Engineer: The target is a LysR substrate-binding domain-containing protein from Acidaminococcus, possibly a single domain of it. The site spans strands and loops, and the binder is an antibody Fv.

Target: MDRPIPQTGEFWLLKNQHLAKIVACPVEMVQNGTLCCVYMDYNNPNRLMADELEAFMESAHRLYES

Starting binder: VH: EVQLVQSGAEVKKPGASVKVSCKASGYTSEANIIHWVRQAPGQGLEWIGGIITVLDTTKYRRKFQGRVTMTADTSTSTVYMELSSLRSEDTAVYYCTRLRLRGGDLFIAYWGQGTLVTVSS VL: DVQVTQSPSSLSASVGDRVTITCRSSQSILYENIKKFFSWYLHKPGKAPQLLIYGASNRASGVPDRFSGSGSGTDFTLTISSLQPEDFATYYCLQAGVTSSTFGQGTKVEIK

Predicted starting complex, target first:
Amino acid sequence: MDRPIPQTGEFWLLKNQHLAKIVACPVEMVQNGTLCCVYMDYNNPNRLMADELEAFMESAHRLYES
Amino acid sequence: EVQLVQSGAEVKKPGASVKVSCKASGYTSEANIIHWVRQAPGQGLEWIGGIITVLDTTKYRRKFQGRVTMTADTSTSTVYMELSSLRSEDTAVYYCTRLRLRGGDLFIAYWGQGTLVTVSS
Amino acid sequence: DVQVTQSPSSLSASVGDRVTITCRSSQSILYENIKKFFSWYLHKPGKAPQLLIYGASNRASGVPDRFSGSGSGTDFTLTISSLQPEDFATYYCLQAGVTSSTFGQGTKVEIK
Repeated sequence: MDRPIPQTGEFWLLKNQHLAKIVACPVEMVQNGTLCCVYMDYNNPNRLMADELEAFMESAHRLYES
Repeated sequence: EVQLVQSGAEVKKPGASVKVSCKASGYTSEANIIHWVRQAPGQGLEWIGGIITVLDTTKYRRKFQGRVTMTADTSTSTVYMELSSLRSEDTAVYYCTRLRLRGGDLFIAYWGQGTLVTVSS
Repeated sequence: DVQVTQSPSSLSASVGDRVTITCRSSQSILYENIKKFFSWYLHKPGKAPQLLIYGASNRASGVPDRFSGSGSGTDFTLTISSLQPEDFATYYCLQAGVTSSTFGQGTKVEIK
């Protein structure tokens, strides 16, 4: 990972064009050590989502508040 | 402060194309969410489409799909909307807008001054 | 596609009146963050629209406190508690999205 990883509180545009807010990154899965990014899908905020960190960064884009 | 300055009024014949520019001041190279909105005489506000600049991601309202193209030139902080195959019902004031995320709230924060496009035979 | 229904389409009112305008989103109530995408704008001829309320209930900077917004589920309301002469205008609600946005049809507030 040559790019800064997602940081808590950042907004990202997901592949499905939903807005995501980063909750925690990186998060290590106990069972296999996989690094994940945990986020809230703003279009469906009742549940948190987790995705593999590298896959997330390949498919989603950081947005800046301005 | 942010300002959006649009190109001047245009008069076009049916079947022609128009390209409206929108230059942002006070912007950086960061991604911006730009939506184009129009208002025809006696009508309400209508969303046309949007572009996320640095990402070059575009989405258009279905009724404009195939007739509208939105592009950005990040070196000049300028966004363009081109509407082709113009009809008389495309006569409207066209606004560029910039959306803002503030504490997770999403809204149009800035409006350009508007560009009158008149389509007449 | 999200549709936003705004009512009334027009109303006549006197200075000092309480005015209420409503919008309803067609989007599923399971998306609890609809209110964070909801905003209200004032529009006068010859000027660009002006932001009044964002996040359903937050007043934009410089907006008088006679303007208030509320909403739950898919129903959102703009209230003007005591109408002033400068408030005669057309009002629009917006459900914003990163890649698409939907306006209500507008409400023209006219002097009685």

Analyst: Both the structures and the binding outcomes are computed predictions, not measurements. Numbering is sequential along each chain. Binder residues are called heavy or light, and all others belong to the target.

Engineer: What happens with heavy I52A, light N33T and light T99S?

Analyst: Predicted affinity is about level, so the start remains the working design. The binder shifts: light 33 trades Y42 for P45, light 99 stays against Q17, and heavy 52 remains peripheral. Nearby heavy residues gain contacts with H61, L13 and Q17, without a net benefit.

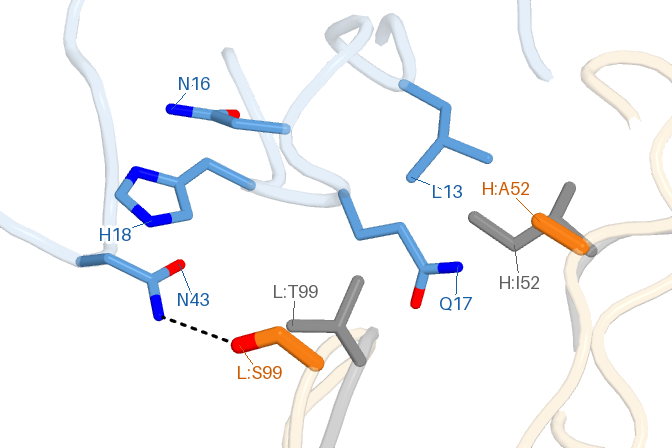
Light T99S and heavy I52A near L13 and Q17, with the old binder overlaid on the new pose, old side chains gray, new ones orange and target residues blue. Each close-up shows one of several predicted models, with close polar atoms joined by dashes; a bond that most other predictions lack is treated as absent in the text.

Engineer: And light I29S with light S100R?

Analyst: This mutant is less likely to bind, by the model. Neither original residue touches the target steadily, and the mutant cannot be placed reliably, so contacts don't explain the loss.

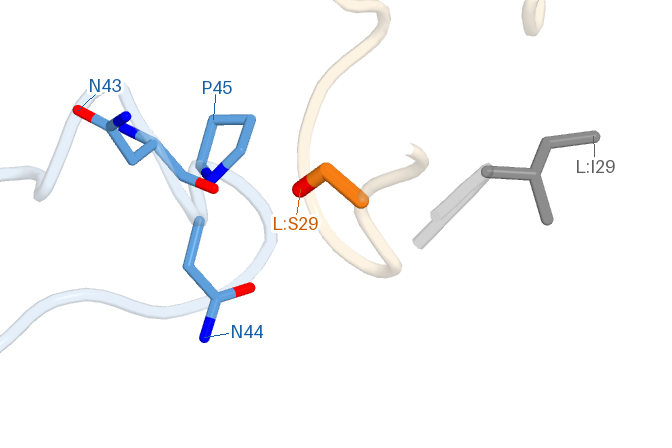
Light I29S near N43, N44 and P45, overlaid on the earlier pose.

Engineer: What about heavy L101Y, light L30S and light N33F?

Analyst: Predicted affinity decreases. Heavy L101 originally nestles against F11, L19 and E65, light N33 meets Y42, and light L30 grazes N46. The mutant has no dependable pose. Tyrosine may crowd the leucine's space, but any of these replacements could be responsible.

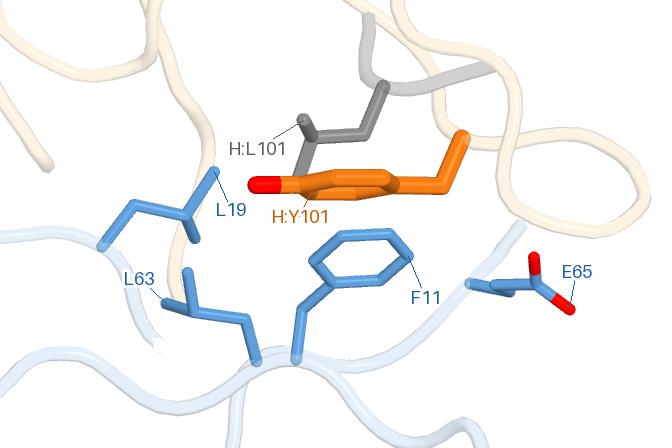
Heavy L101Y beside F11, L19, L63 and E65.

Engineer: Heavy L101I alone?

Analyst: It also lowers predicted affinity, and no clear binding arrangement emerges. Isoleucine matches leucine in size but branches closer to the backbone, suggesting that shape matters beside F11.

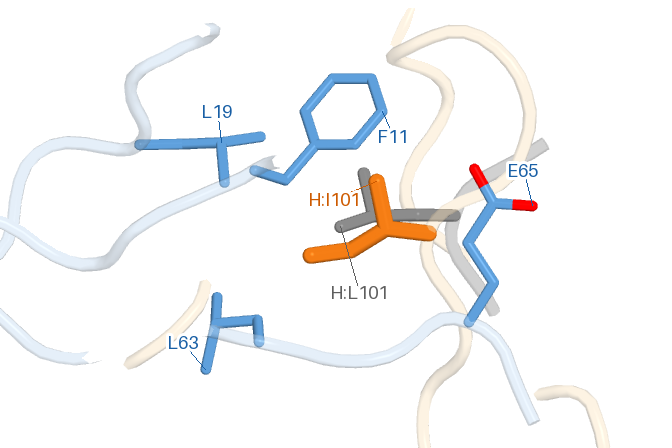
Heavy L101I beside F11, L19, L63 and E65.

Engineer: How do heavy L55I, heavy R100Q and light T99V fare?

Analyst: Predicted affinity increases, and this becomes the working design. Heavy I55 still rests on H61, and heavy Q100 hydrogen-bonds to S66 without arginine's charge. Light V99 keeps Q17 and adds L13, plausibly because a methyl suits that leucine better than threonine's hydroxyl. Their individual contributions are unresolved.

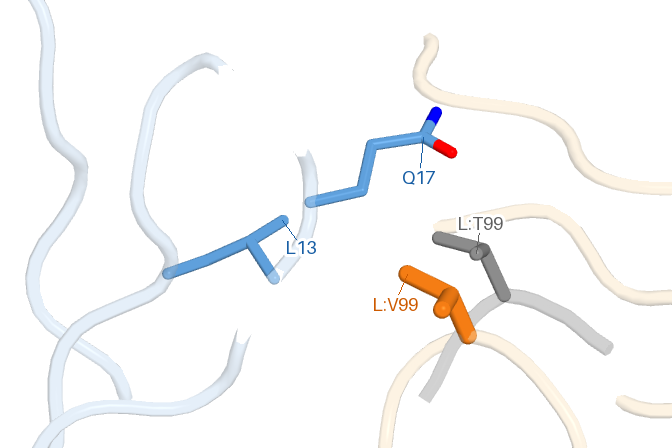
Light T99V beside L13 and Q17.

Engineer: What follows from heavy T58V, heavy G104E and light Y31R?

Analyst: A large decrease in predicted affinity, with no reliable placement. In the working design, light Y31 lies against P45, N46 and R47, hydrogen-bonding to the backbone of the latter two. Heavy G104 bonds to E65 through its backbone, while heavy T58 only brushes Q17. Losing either the aromatic ring or glycine's flexibility could be costly.

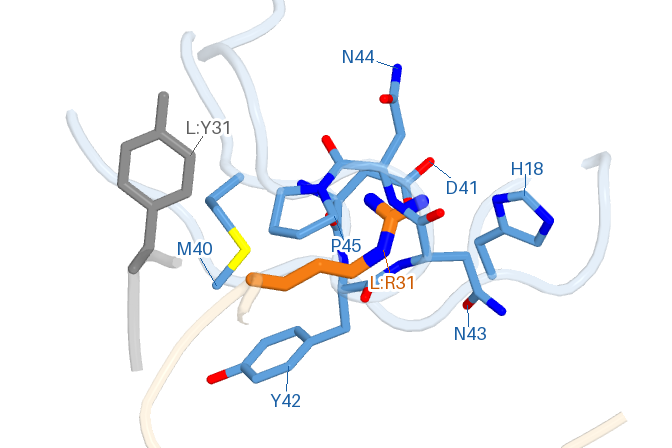
Light Y31R near Y42, N44 and P45, overlaid on the earlier pose.

Engineer: And light N33Y?

Analyst: The model makes this mutant more likely to bind, and it is carried forward. The asparagine has no stable contact in the working design, whereas tyrosine reaches M40, Y42 and P45. Its broad ring probably complements their nonpolar surfaces, and here the gain belongs to one replacement.

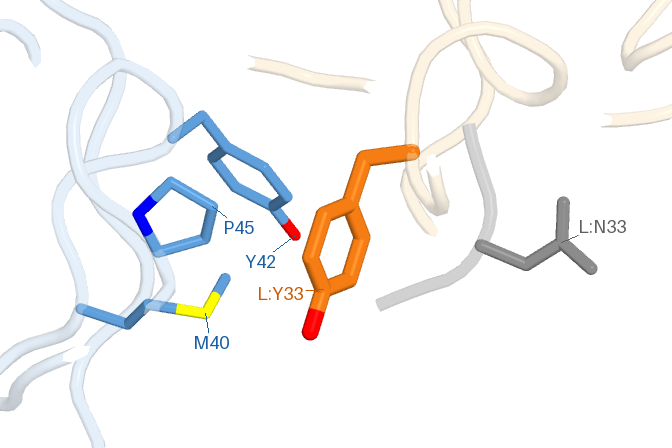
Light N33Y beside M40, Y42 and P45.

Engineer: What do heavy I55S and heavy L101M do?

Analyst: Predicted affinity falls sharply, and the pose is uncertain. Beforehand, heavy I55 touches H61, while heavy L101 contacts F11, L63 and E65 and shares a backbone hydrogen bond with S66. Serine may offer too little surface, or flexible methionine may fit poorly.

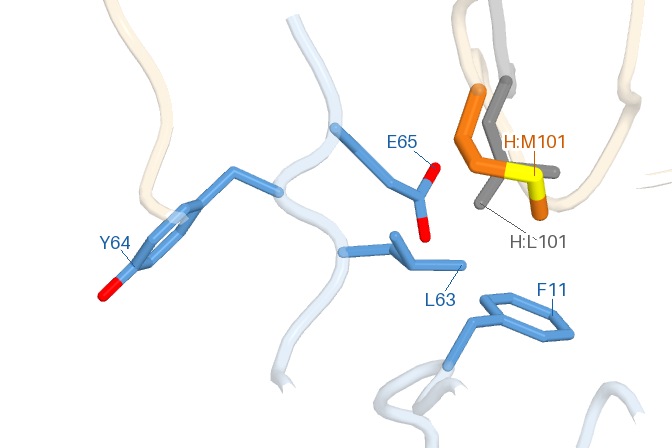
Heavy L101M beside F11, L63, Y64 and E65.

Engineer: How about heavy L101I on this working design?

Analyst: Binding becomes far less likely, by the model, with no convincing pose. The earlier branch may disturb both the leucine's fit against F11 and its backbone bond to S66.

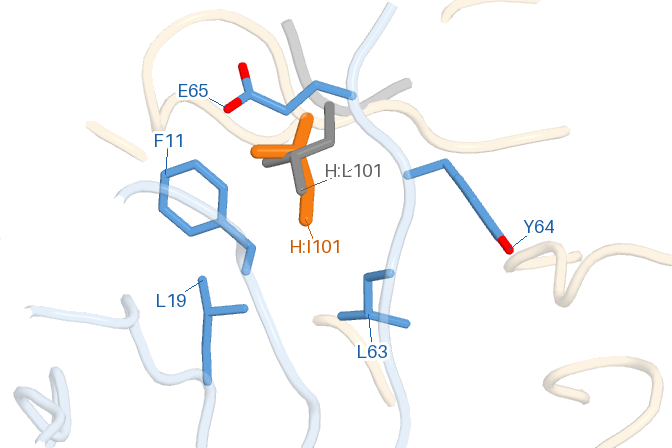
Heavy L101I among F11, L19, L63, Y64 and E65.

Engineer: Light I29S, light Y31S and light K35N?

Analyst: Together they increase predicted affinity, giving a new working design. Light 29 merely skims the target before and after. Light 31, despite its earlier contacts, now has no steady partner as either residue, and neither does light 35. The contacts leave this gain unexplained.

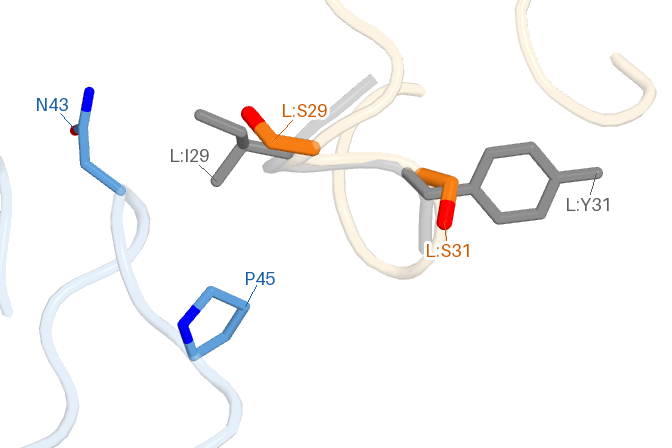
Light I29S and light Y31S near N43 and P45.

Engineer: What comes of light Y33I, light V98I and light V99M?

Analyst: Predicted affinity decreases greatly. Light 33 loses M40 and light 99 loses L13, while light 98 retains L13, L19 and L63. Light L30 picks up N43 and P45, but the lost hydrophobic packing probably matters more.

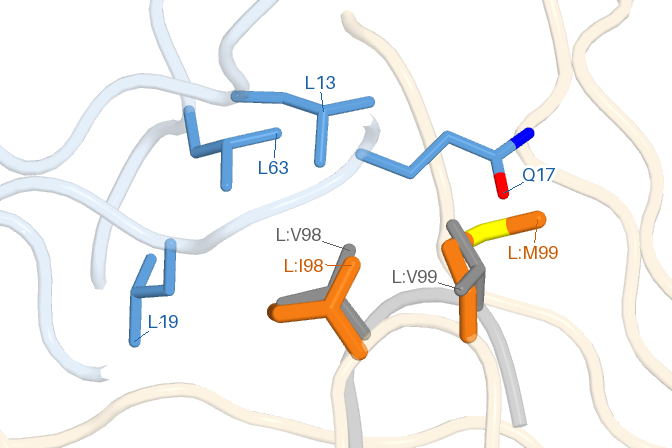
Light V98I and light V99M beside L13, Q17, L19 and L63.

Engineer: And light K36R?

Analyst: By the model, it is less likely to bind. Lysine just brushes Y42, and arginine keeps the charge but makes no lasting contact. So faint a difference explains little.

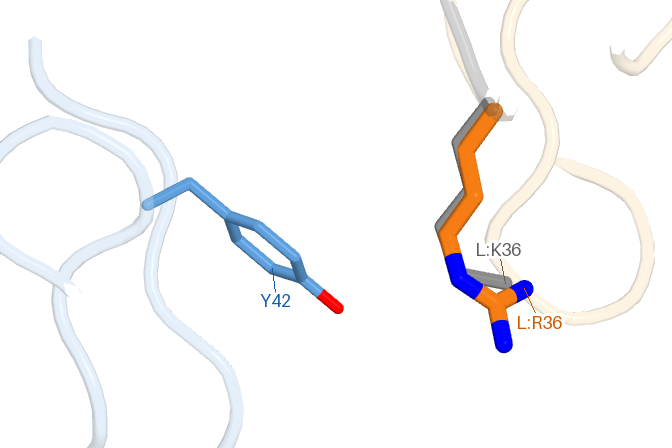
Light K36R near Y42.

Engineer: What about heavy L101V?

Analyst: Predicted affinity drops steeply, and the binder has no trustworthy placement. Valine is shorter than leucine and branches early, like isoleucine, so it may fail to reach F11 while preserving the S66 backbone bond.

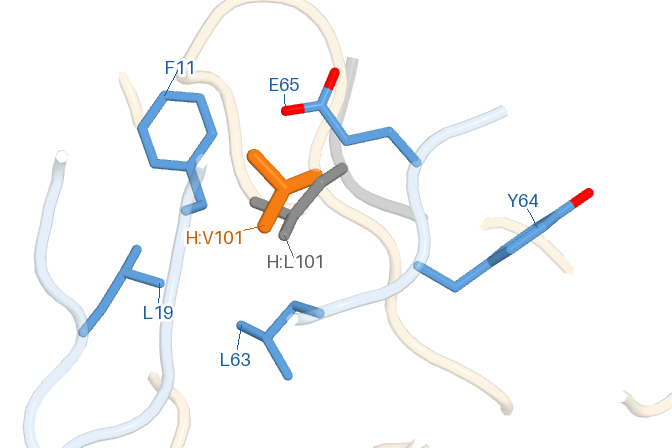
Heavy L101V among F11, L19, L63, Y64 and E65.

Engineer: Heavy N32Q with light L30M?

Analyst: Predicted affinity rises, and both join the working design. Heavy 32 has no steady contact either way, and light 30 stays against Y42. Neighbouring light S29 gains a hydrogen bond to the N43 backbone. Methionine may let that loop settle differently, though neither replacement appears alone.

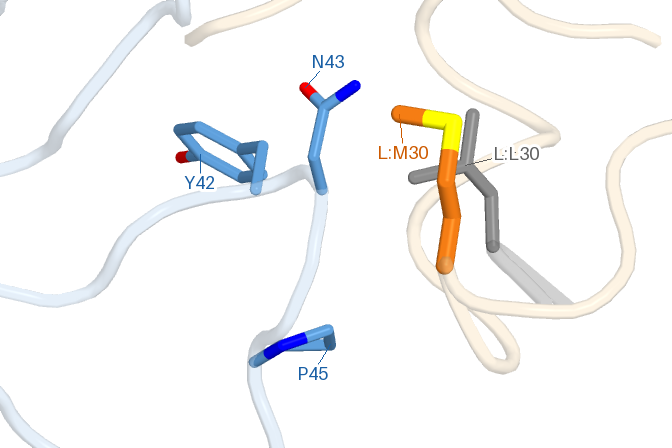
Light L30M beside Y42, N43 and P45.

Engineer: How do heavy I52M and heavy L101P fare?

Analyst: This mutant is far less likely to bind, by the model, and its pose is unresolved. Heavy I52 only grazes L13. Proline lacks an amide hydrogen and constrains the backbone, so it could disrupt heavy L101's pairing with S66 as well as its packing.

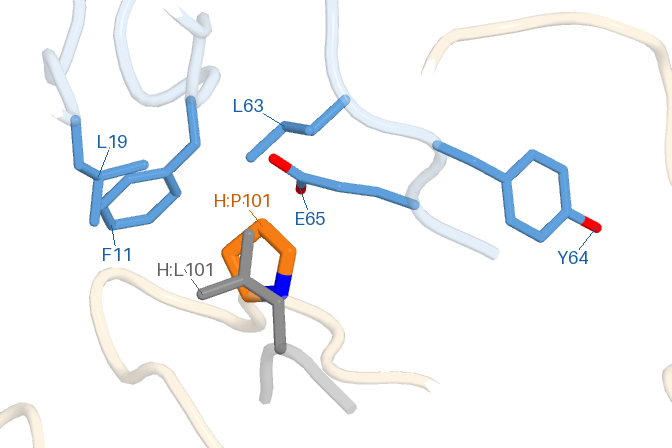
Heavy L101P among F11, L19, L63, Y64 and E65.

Engineer: What about heavy I55N, heavy Q100H and light S29H?

Analyst: There is a large decrease in predicted affinity. Heavy 100 still touches S66 but loses its hydrogen bond, and light 29 loses its bond to N43. Those losses may outweigh heavy N55's new hydrogen bond to H61 and heavy L101's added contact with L63.

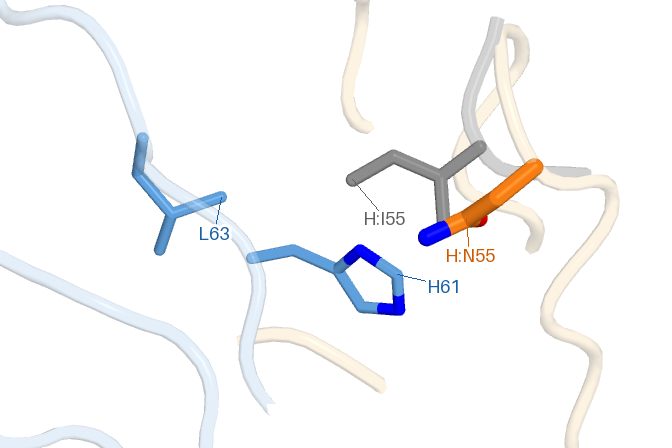
Heavy I55N beside H61 and L63.

Engineer: And light Q27N with light S29Q?

Analyst: Predicted affinity is essentially unchanged, so the working design stays. Light 27 loses a faint touch on N43, and light 29 exchanges its hydrogen bond for glancing contacts from Y42 to P45. That bond therefore seems dispensable.

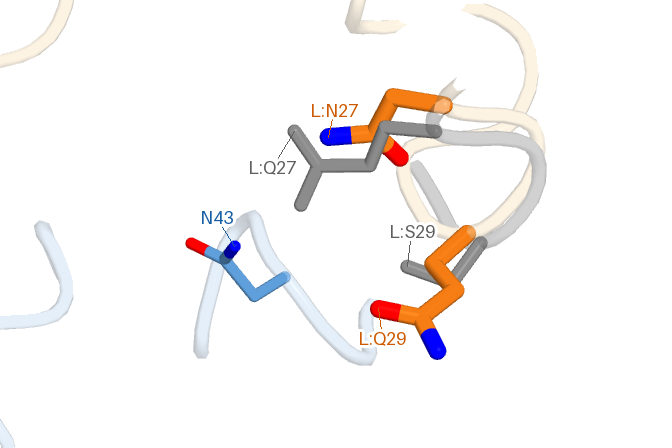
Light S29Q and light Q27N near N43.

Engineer: Which design is best overall?

Analyst: The working design that gains heavy N32Q and light L30M, with predicted affinity far above the start and a confidently modelled interface. It also carries heavy L55I and R100Q, and light I29S, Y31S, N33Y, K35N and T99V.

Its sequence: VH: EVQLVQSGAEVKKPGASVKVSCKASGYTSEAQIIHWVRQAPGQGLEWIGGIITVIDTTKYRRKFQGRVTMTADTSTSTVYMELSSLRSEDTAVYYCTRLQLRGGDLFIAYWGQGTLVTVSS VL: DVQVTQSPSSLSASVGDRVTITCRSSQSSMSEYINKFFSWYLHKPGKAPQLLIYGASNRASGVPDRFSGSGSGTDFTLTISSLQPEDFATYYCLQAGVVSSTFGQGTKVEIK

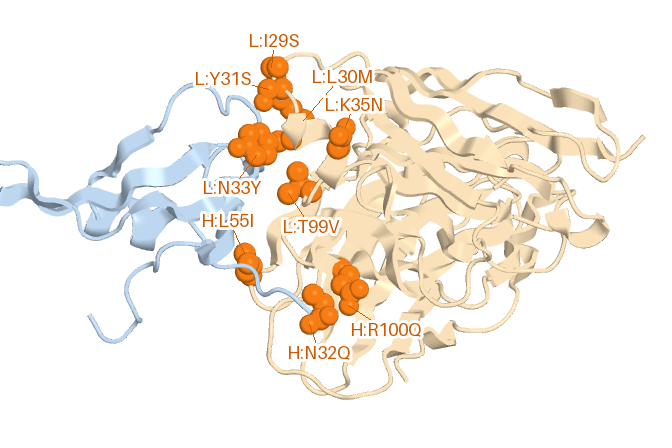
The final complex, with the target pale blue, the binder pale orange and side chains that differ from the start as orange spheres.

Engineer: What does this target want from a binder?

Analyst: The predictions favor leucine at heavy 101, against F11 and E65, with its backbone bonded to S66. Around it, they favor glutamine at heavy 100 bonding to S66, and glycines at heavy 103 and 104 offering their backbones to E65. Heavy I55 covers H61, and heavy E30 meets Y64.

On the light chain, they favor tyrosine at light 33 across M40, Y42 and P45, with nonpolar light M30 and light F37 also against Y42. Compact valines at light 98 and 99 suit the strand surface around L13.

They argue against isoleucine or valine at heavy 101 and arginine at light 36. Other replacements of heavy L101, and the loss of heavy G104, heavy Q100, light Y33 or the light valines, also look unfavorable, though that evidence comes only from combined replacements.